# Shaping a nanobody against an arrestin-like domain

The target is an arrestin-like N-terminal domain-containing protein from Sorangium cellulosum.

Target sequence: MAGRARRRGDRARRGRAVSARATIDLAGDRASYEAGEELAGVVRLTTLPGRPVPRVELAVLWLTEGRGSTDTGVVHAEVLTEGQQEAPAEGFSFRARLPLLPRSYRGDLIEIRWLVRVRCSAGLMKDDLIYDQPIIVR

Starting nanobody, numbered sequentially: DVQLVESGGGVVQPGGSLRLSCVASGYTIRNSDMGWYRQAPGKEREKVAHINVFSSAEYADSAKGRFTISRDESKNTVYLQMNSLRPEDTAAYYCRAFNWVGRDYYWGQGTLVTVSS

Every structure and outcome here is computed, with no laboratory measurement behind it.

## The CDR loops and the target's strands

Does Gly102Leu make this a better or a worse binder? A worse one, by prediction, so the starting design remains the reference for comparison. Gly102 in CDR3 only grazes target Arg117, and the leucine candidate has no reliable pose. That faint contact does not explain the drop.

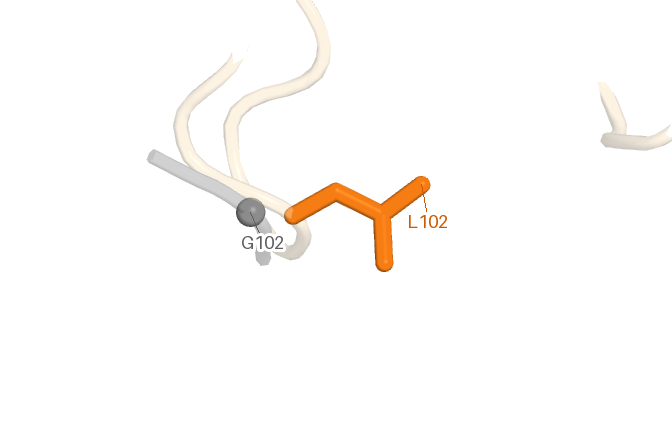
Gly102Leu, with the old residue gray and the new one orange; target residues, blue in these close-ups, are too distant to appear here. In every panel, a dashed line is a polar contact in that particular model; the description keeps to bonds found in a majority of the models.

Is binding lost with Phe54Leu? No, it is predicted to improve, and this candidate becomes the reference. In CDR2, Phe54 lies along target Val74 through Ala77, whereas leucine touches only His76 and Ala77. The smaller side chain may let the loops settle: binder Asn31 gains a hydrogen bond to target Thr72, and binder Arg103 meets target Arg117.

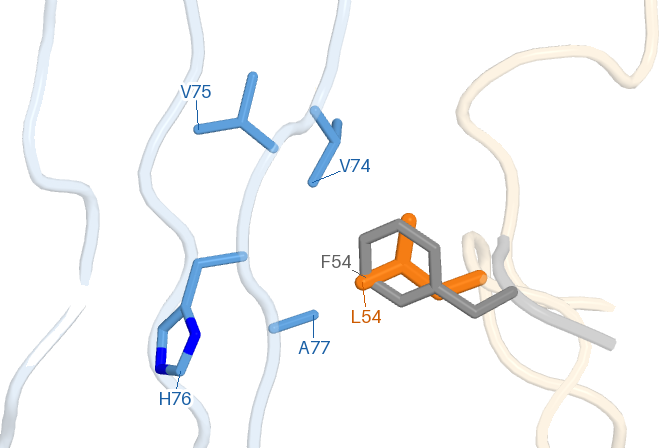
Phe54Leu beside target Val74, Val75, His76 and Ala77.

What is the binding outcome of Arg30Lys + Val53Pro + Ser56Val? A predicted improvement, and all three carry forward. Lys30 in CDR1 preserves the salt bridge to target Asp71 and the hydrogen bond to Thr72's backbone. In CDR2, Pro53 still rests on target Val74, while position 56 makes no lasting contact. Binder Lys47 gains a salt bridge to target Glu82, and binder Asn52 a hydrogen bond to target Ala77's backbone. Proline may steady the loop, but no change is tested alone.

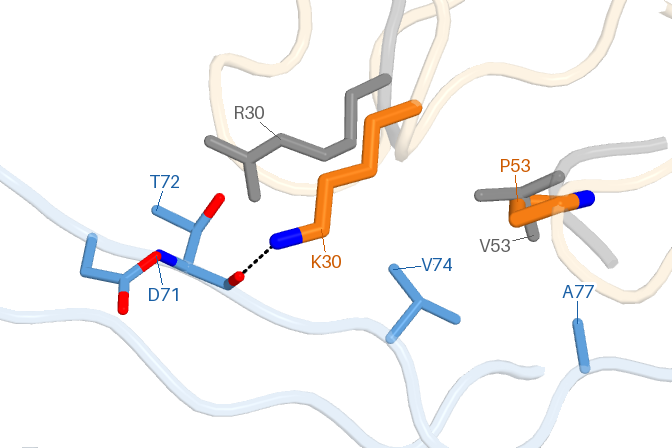
Arg30Lys and Val53Pro with target Asp71, Thr72, Val74 and Ala77.

Is the binder better or worse with Asn52Val? Far worse, the prediction says, and the reference stands. Valine's side chain cannot supply this CDR2 position's hydrogen bond to target Ala77's backbone, and no dependable pose emerges.

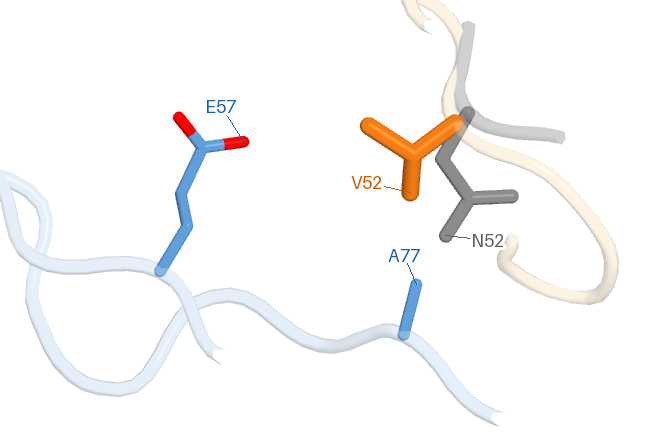
Asn52Val laid onto the reference pose, near target Glu57 and Ala77.

Does Asn52Trp cost any binding? Yes, predicted binding falls steeply, again without a trustworthy pose, so Asn52 stays. Since both a small and a large hydrophobic replacement fail, the site probably needs a compact polar group aimed at the target's backbone.

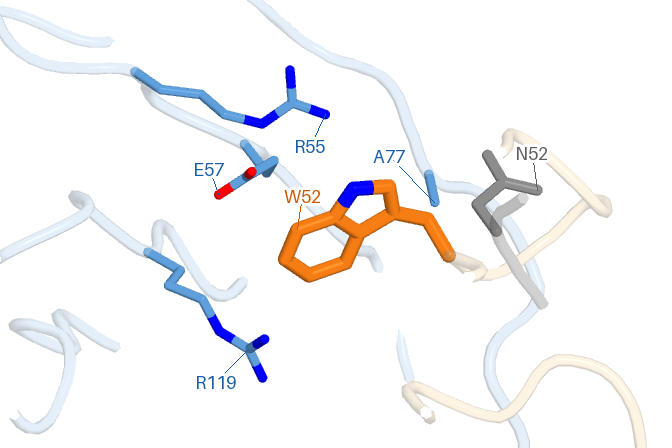
Asn52Trp near target Arg55, Glu57, Ala77 and Arg119.

What happens to binding with Pro53Val + Phe98Tyr + Val101Trp? A large predicted reduction, so none is kept. In the reference, Pro53 touches target Val74, and CDR3's Phe98 leans on target Arg119. Binder Val101 sits against target Leu63 and Thr72 and makes a backbone hydrogen bond with Arg117. Tryptophan may crowd that spot, but without a reliable pose or separate tests, the cause is uncertain.

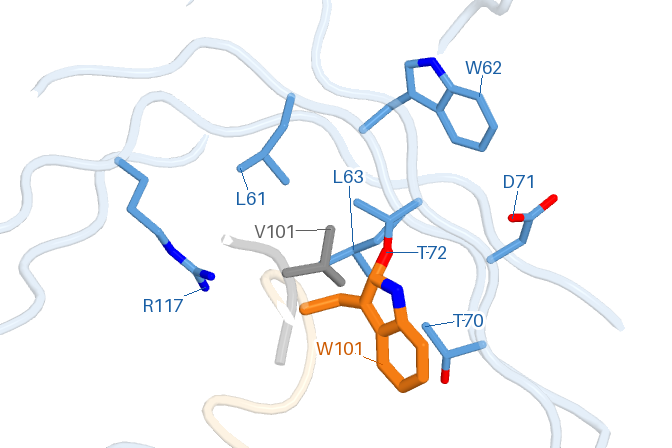
Val101Trp among target Leu61, Leu63, Thr72 and Arg117.

## Around target Arg55 and Arg117

Would Glu58Asp + Gly102Thr give a better or a worse binder? A better one, as modelled, and it becomes the reference. Asp58 in CDR2 retains the salt bridge to target Arg55 but gives up contact with Val79. Thr102, like the glycine, has no consistent target partner. Binder His50 gains a hydrogen bond to Arg55, so the shorter acid may arrange this patch better, though either change could be responsible.

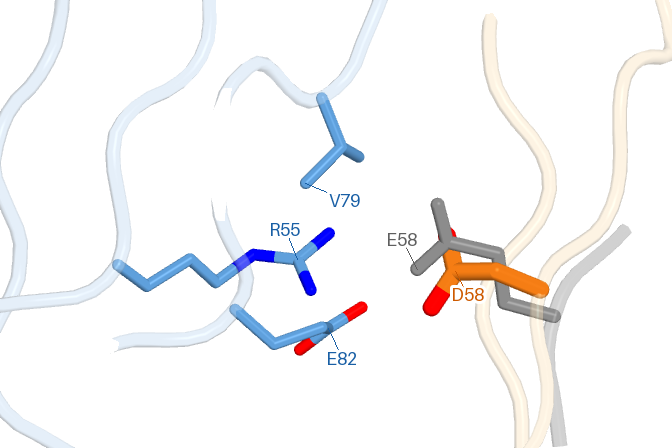
Glu58Asp with target Arg55, Val79 and Glu82.

Is binding lost with Asp58Gln + Arg103Tyr? Yes, it is expected to decline sharply, and the reference holds. Glutamine removes the charge that pairs with target Arg55. Tyrosine replaces a CDR3 arginine that lies against target Ile130 and, despite their shared charge, Arg13 and Arg117. Either loss could matter, and no credible pose is found.

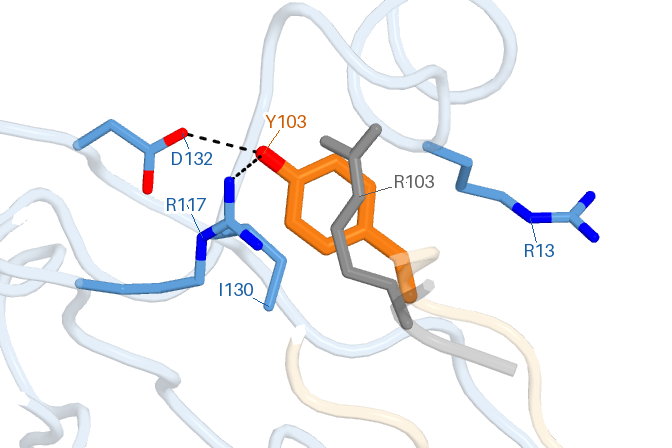
Arg103Tyr near target Arg13, Arg117, Ile130 and Asp132.

How does binding fare with Asn31Gln + Leu54Asp + Tyr105Glu? The prediction shows no meaningful shift in binding, so the reference stays, although the binder sits differently. Gln31 in CDR1 loses asparagine's hydrogen bonds to target Thr72 and Val74. Asp54 trades packing on target Val75 and His76 for a salt bridge with Arg55. CDR3 position 105 goes from brushing target Met125 to brushing Arg4, Arg6 and Arg8. Binder Lys47 and His50 gain hydrogen bonds to target Leu124's backbone, so gains and losses may cancel.

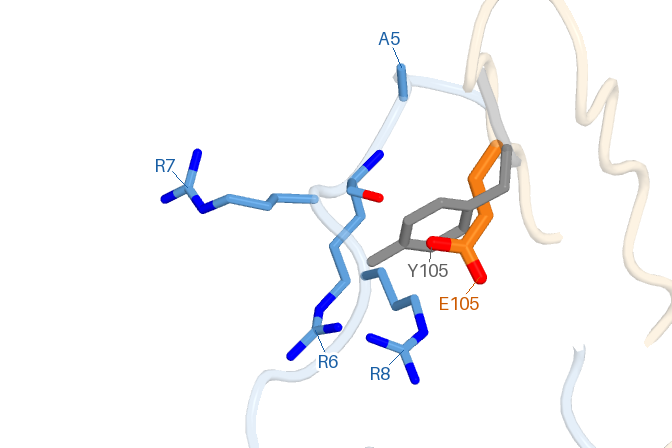
Tyr105Glu near target Arg6, Arg7 and Arg8, with the old binder laid onto the new pose.

## CDR3 and the surface around target Arg119

Does Tyr105Asp make the binder better or worse? Better, by prediction, and the change is kept. Where tyrosine only skims target Met125, aspartate forms a salt bridge with Arg119. That attraction apparently outweighs the nearby negative charge of target Asp128.

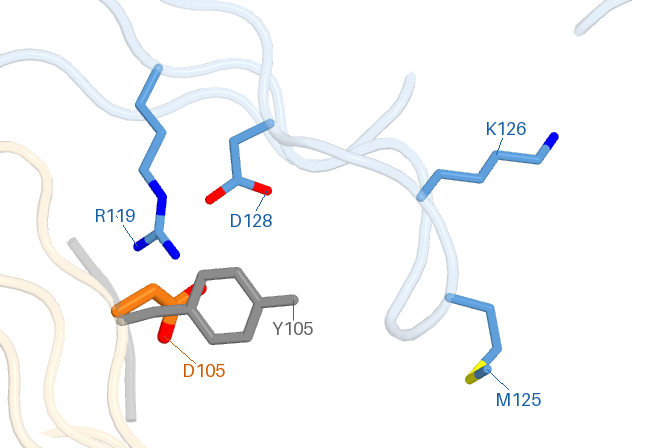
Tyr105Asp with target Arg119, Met125, Lys126 and Asp128.

Does binding suffer with Phe98His? Yes, predicted binding declines, so Phe98 remains. Histidine still lies on target Arg119 and adds a hydrogen bond to Asp128, but binder Arg103 loses its packing on target Arg117. A nonpolar ring may suit Arg119's flat face better; an extra hydrogen bond does not guarantee a gain.

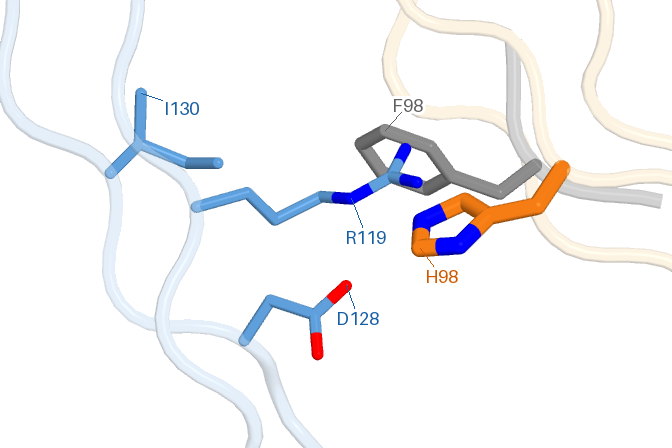
Phe98His with target Arg119, Asp128 and Ile130.

What is the binding outcome of Asn31Arg + Asn52Phe + Val101Ala? A large predicted reduction, with no reliable pose, and all are discarded. The changes remove both asparagines, which hydrogen-bond to target Thr72, Val74 and Ala77, and shrink the side chain resting on target Leu63. The earlier position 52 results suggest Asn52Phe alone might be enough.

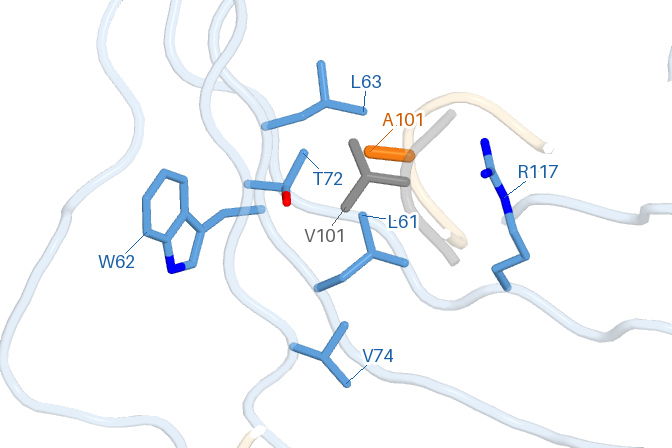
Val101Ala near target Leu61, Leu63, Thr72 and Arg117.

Is Trp100Leu a change for better or worse? Much worse, as computed, so the tryptophan stays. Its rings span target Glu57, Leu58, Ala59, Val74, Arg117 and Arg119. Leucine keeps only the Val74 contact and the backbone hydrogen bond with Arg117. This CDR3 position appears to need a broad aromatic surface to cover the strands.

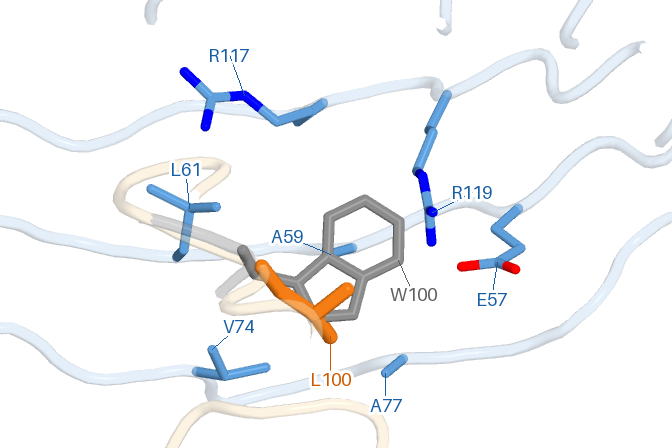
Trp100Leu among target Glu57, Ala59, Val74, Arg117 and Arg119.

Is binding lost with Asp33Ser + Arg96Tyr? No, a gain is predicted, making this the reference. Ser33 in CDR1 gives up a salt bridge with target Arg119 but no longer puts a negative charge beside Glu57. At the base of CDR3, Tyr96 replaces a positive charge near Arg119 with a hydrogen bond to it, and also contacts target Met125. Relieving both repulsions plausibly helps, though the contributions cannot be separated.

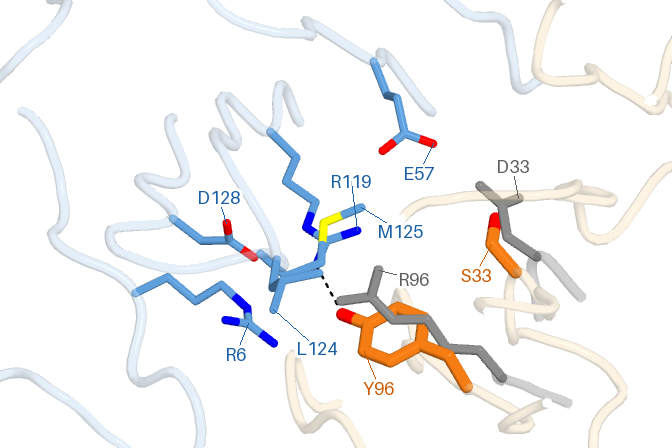
Arg96Tyr and Asp33Ser with target Glu57, Arg119, Met125 and Asp128.

What does Asp105Asn do to binding? Nothing meaningful in the prediction, so Asp105 is retained. In this reference, the aspartate pairs with target Arg6. Asparagine instead hydrogen-bonds to target Arg119 and Asp128, suggesting that a small polar residue serves here even without a charge.

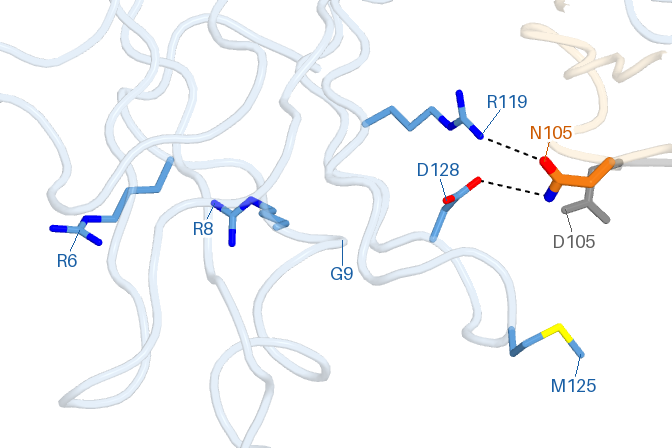
Asp105Asn with target Arg6, Arg119 and Asp128.

## The contacts along target Asp71 to Glu82

Does Asn31Trp + Asp58Trp + Val101Leu yield a better or a worse binder? A far worse one, by prediction, leaving the reference in place. Trp31 covers target Thr72 through Val74 but loses the hydrogen bond to Val74's backbone. Trp58 exchanges the salt bridge to target Arg55 for packing and a hydrogen bond with Glu82. Leu101 keeps valine's contacts and adds target Thr70. Binder Lys30 also loses its hold on target Asp71 and Thr72. Added bulk seems a poor trade for these polar links.

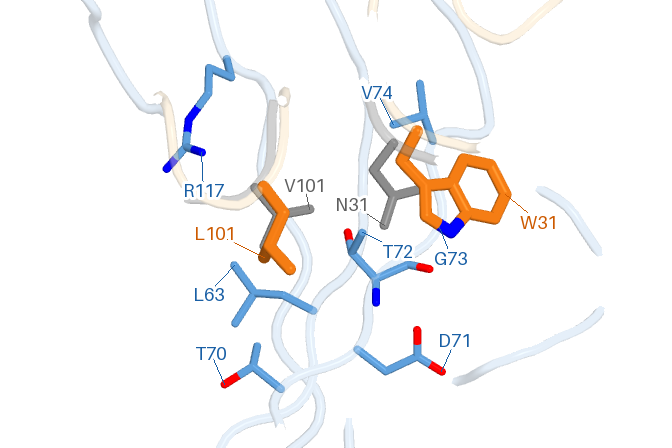
Val101Leu and Asn31Trp with target Leu63, Thr72, Val74 and Arg117.

Is any binding lost with Leu54Lys + Asp58Ala? Yes, predicted binding declines, and neither change is kept. Lysine still lies against target Val75 and His76, but alanine only grazes Glu82 and cannot pair with Arg55. The missing salt bridge is the likelier cause, although it is not isolated.

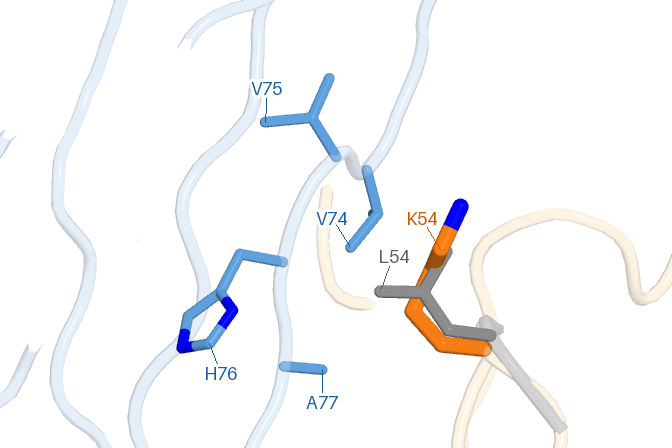
Leu54Lys beside target Val74, Val75, His76 and Ala77.

## What this target wants

The best design carries Arg30Lys + Asp33Ser + Val53Pro + Phe54Leu + Ser56Val + Glu58Asp + Arg96Tyr + Gly102Thr + Tyr105Asp. It is predicted to bind far better than the start, with a confidently modelled interface.

Final sequence: DVQLVESGGGVVQPGGSLRLSCVASGYTIKNSSMGWYRQAPGKEREKVAHINPLSVADYADSAKGRFTISRDESKNTVYLQMNSLRPEDTAAYYCYAFNWVTRDDYWGQGTLVTVSS

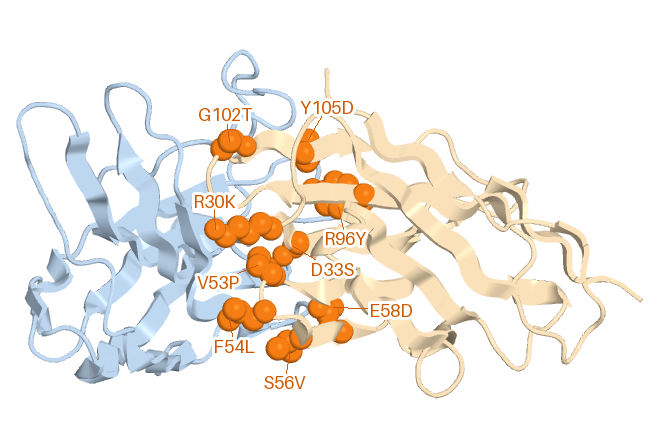
The final complex, with the target pale blue, the binder pale orange and the changed side chains as orange spheres.

In CDR3, the predictions favor Trp100's broad rings across the target's strands, Phe98 against target Arg119, and a small polar or acidic residue at 105. The best design also places Val101 on target Leu63, Arg103 on Ile130 and Tyr96 beside Arg119, while framework Tyr37 and Arg45 cover target Leu124.

In CDR1 and CDR2, they favor Asn52 for target Ala77's backbone and leucine over phenylalanine at 54. Grouped changes also support an acid at 58 facing target Arg55, with Lys30 pairing with Asp71 and Asn31 bonding to Thr72 and Val74.

They argue against hydrophobic replacements at 52 and against Leu100, His98 and Leu102. Less certainly, they discourage removing the acid at 58, adding bulk at 101, and placing like charges beside target Glu57 and Arg119.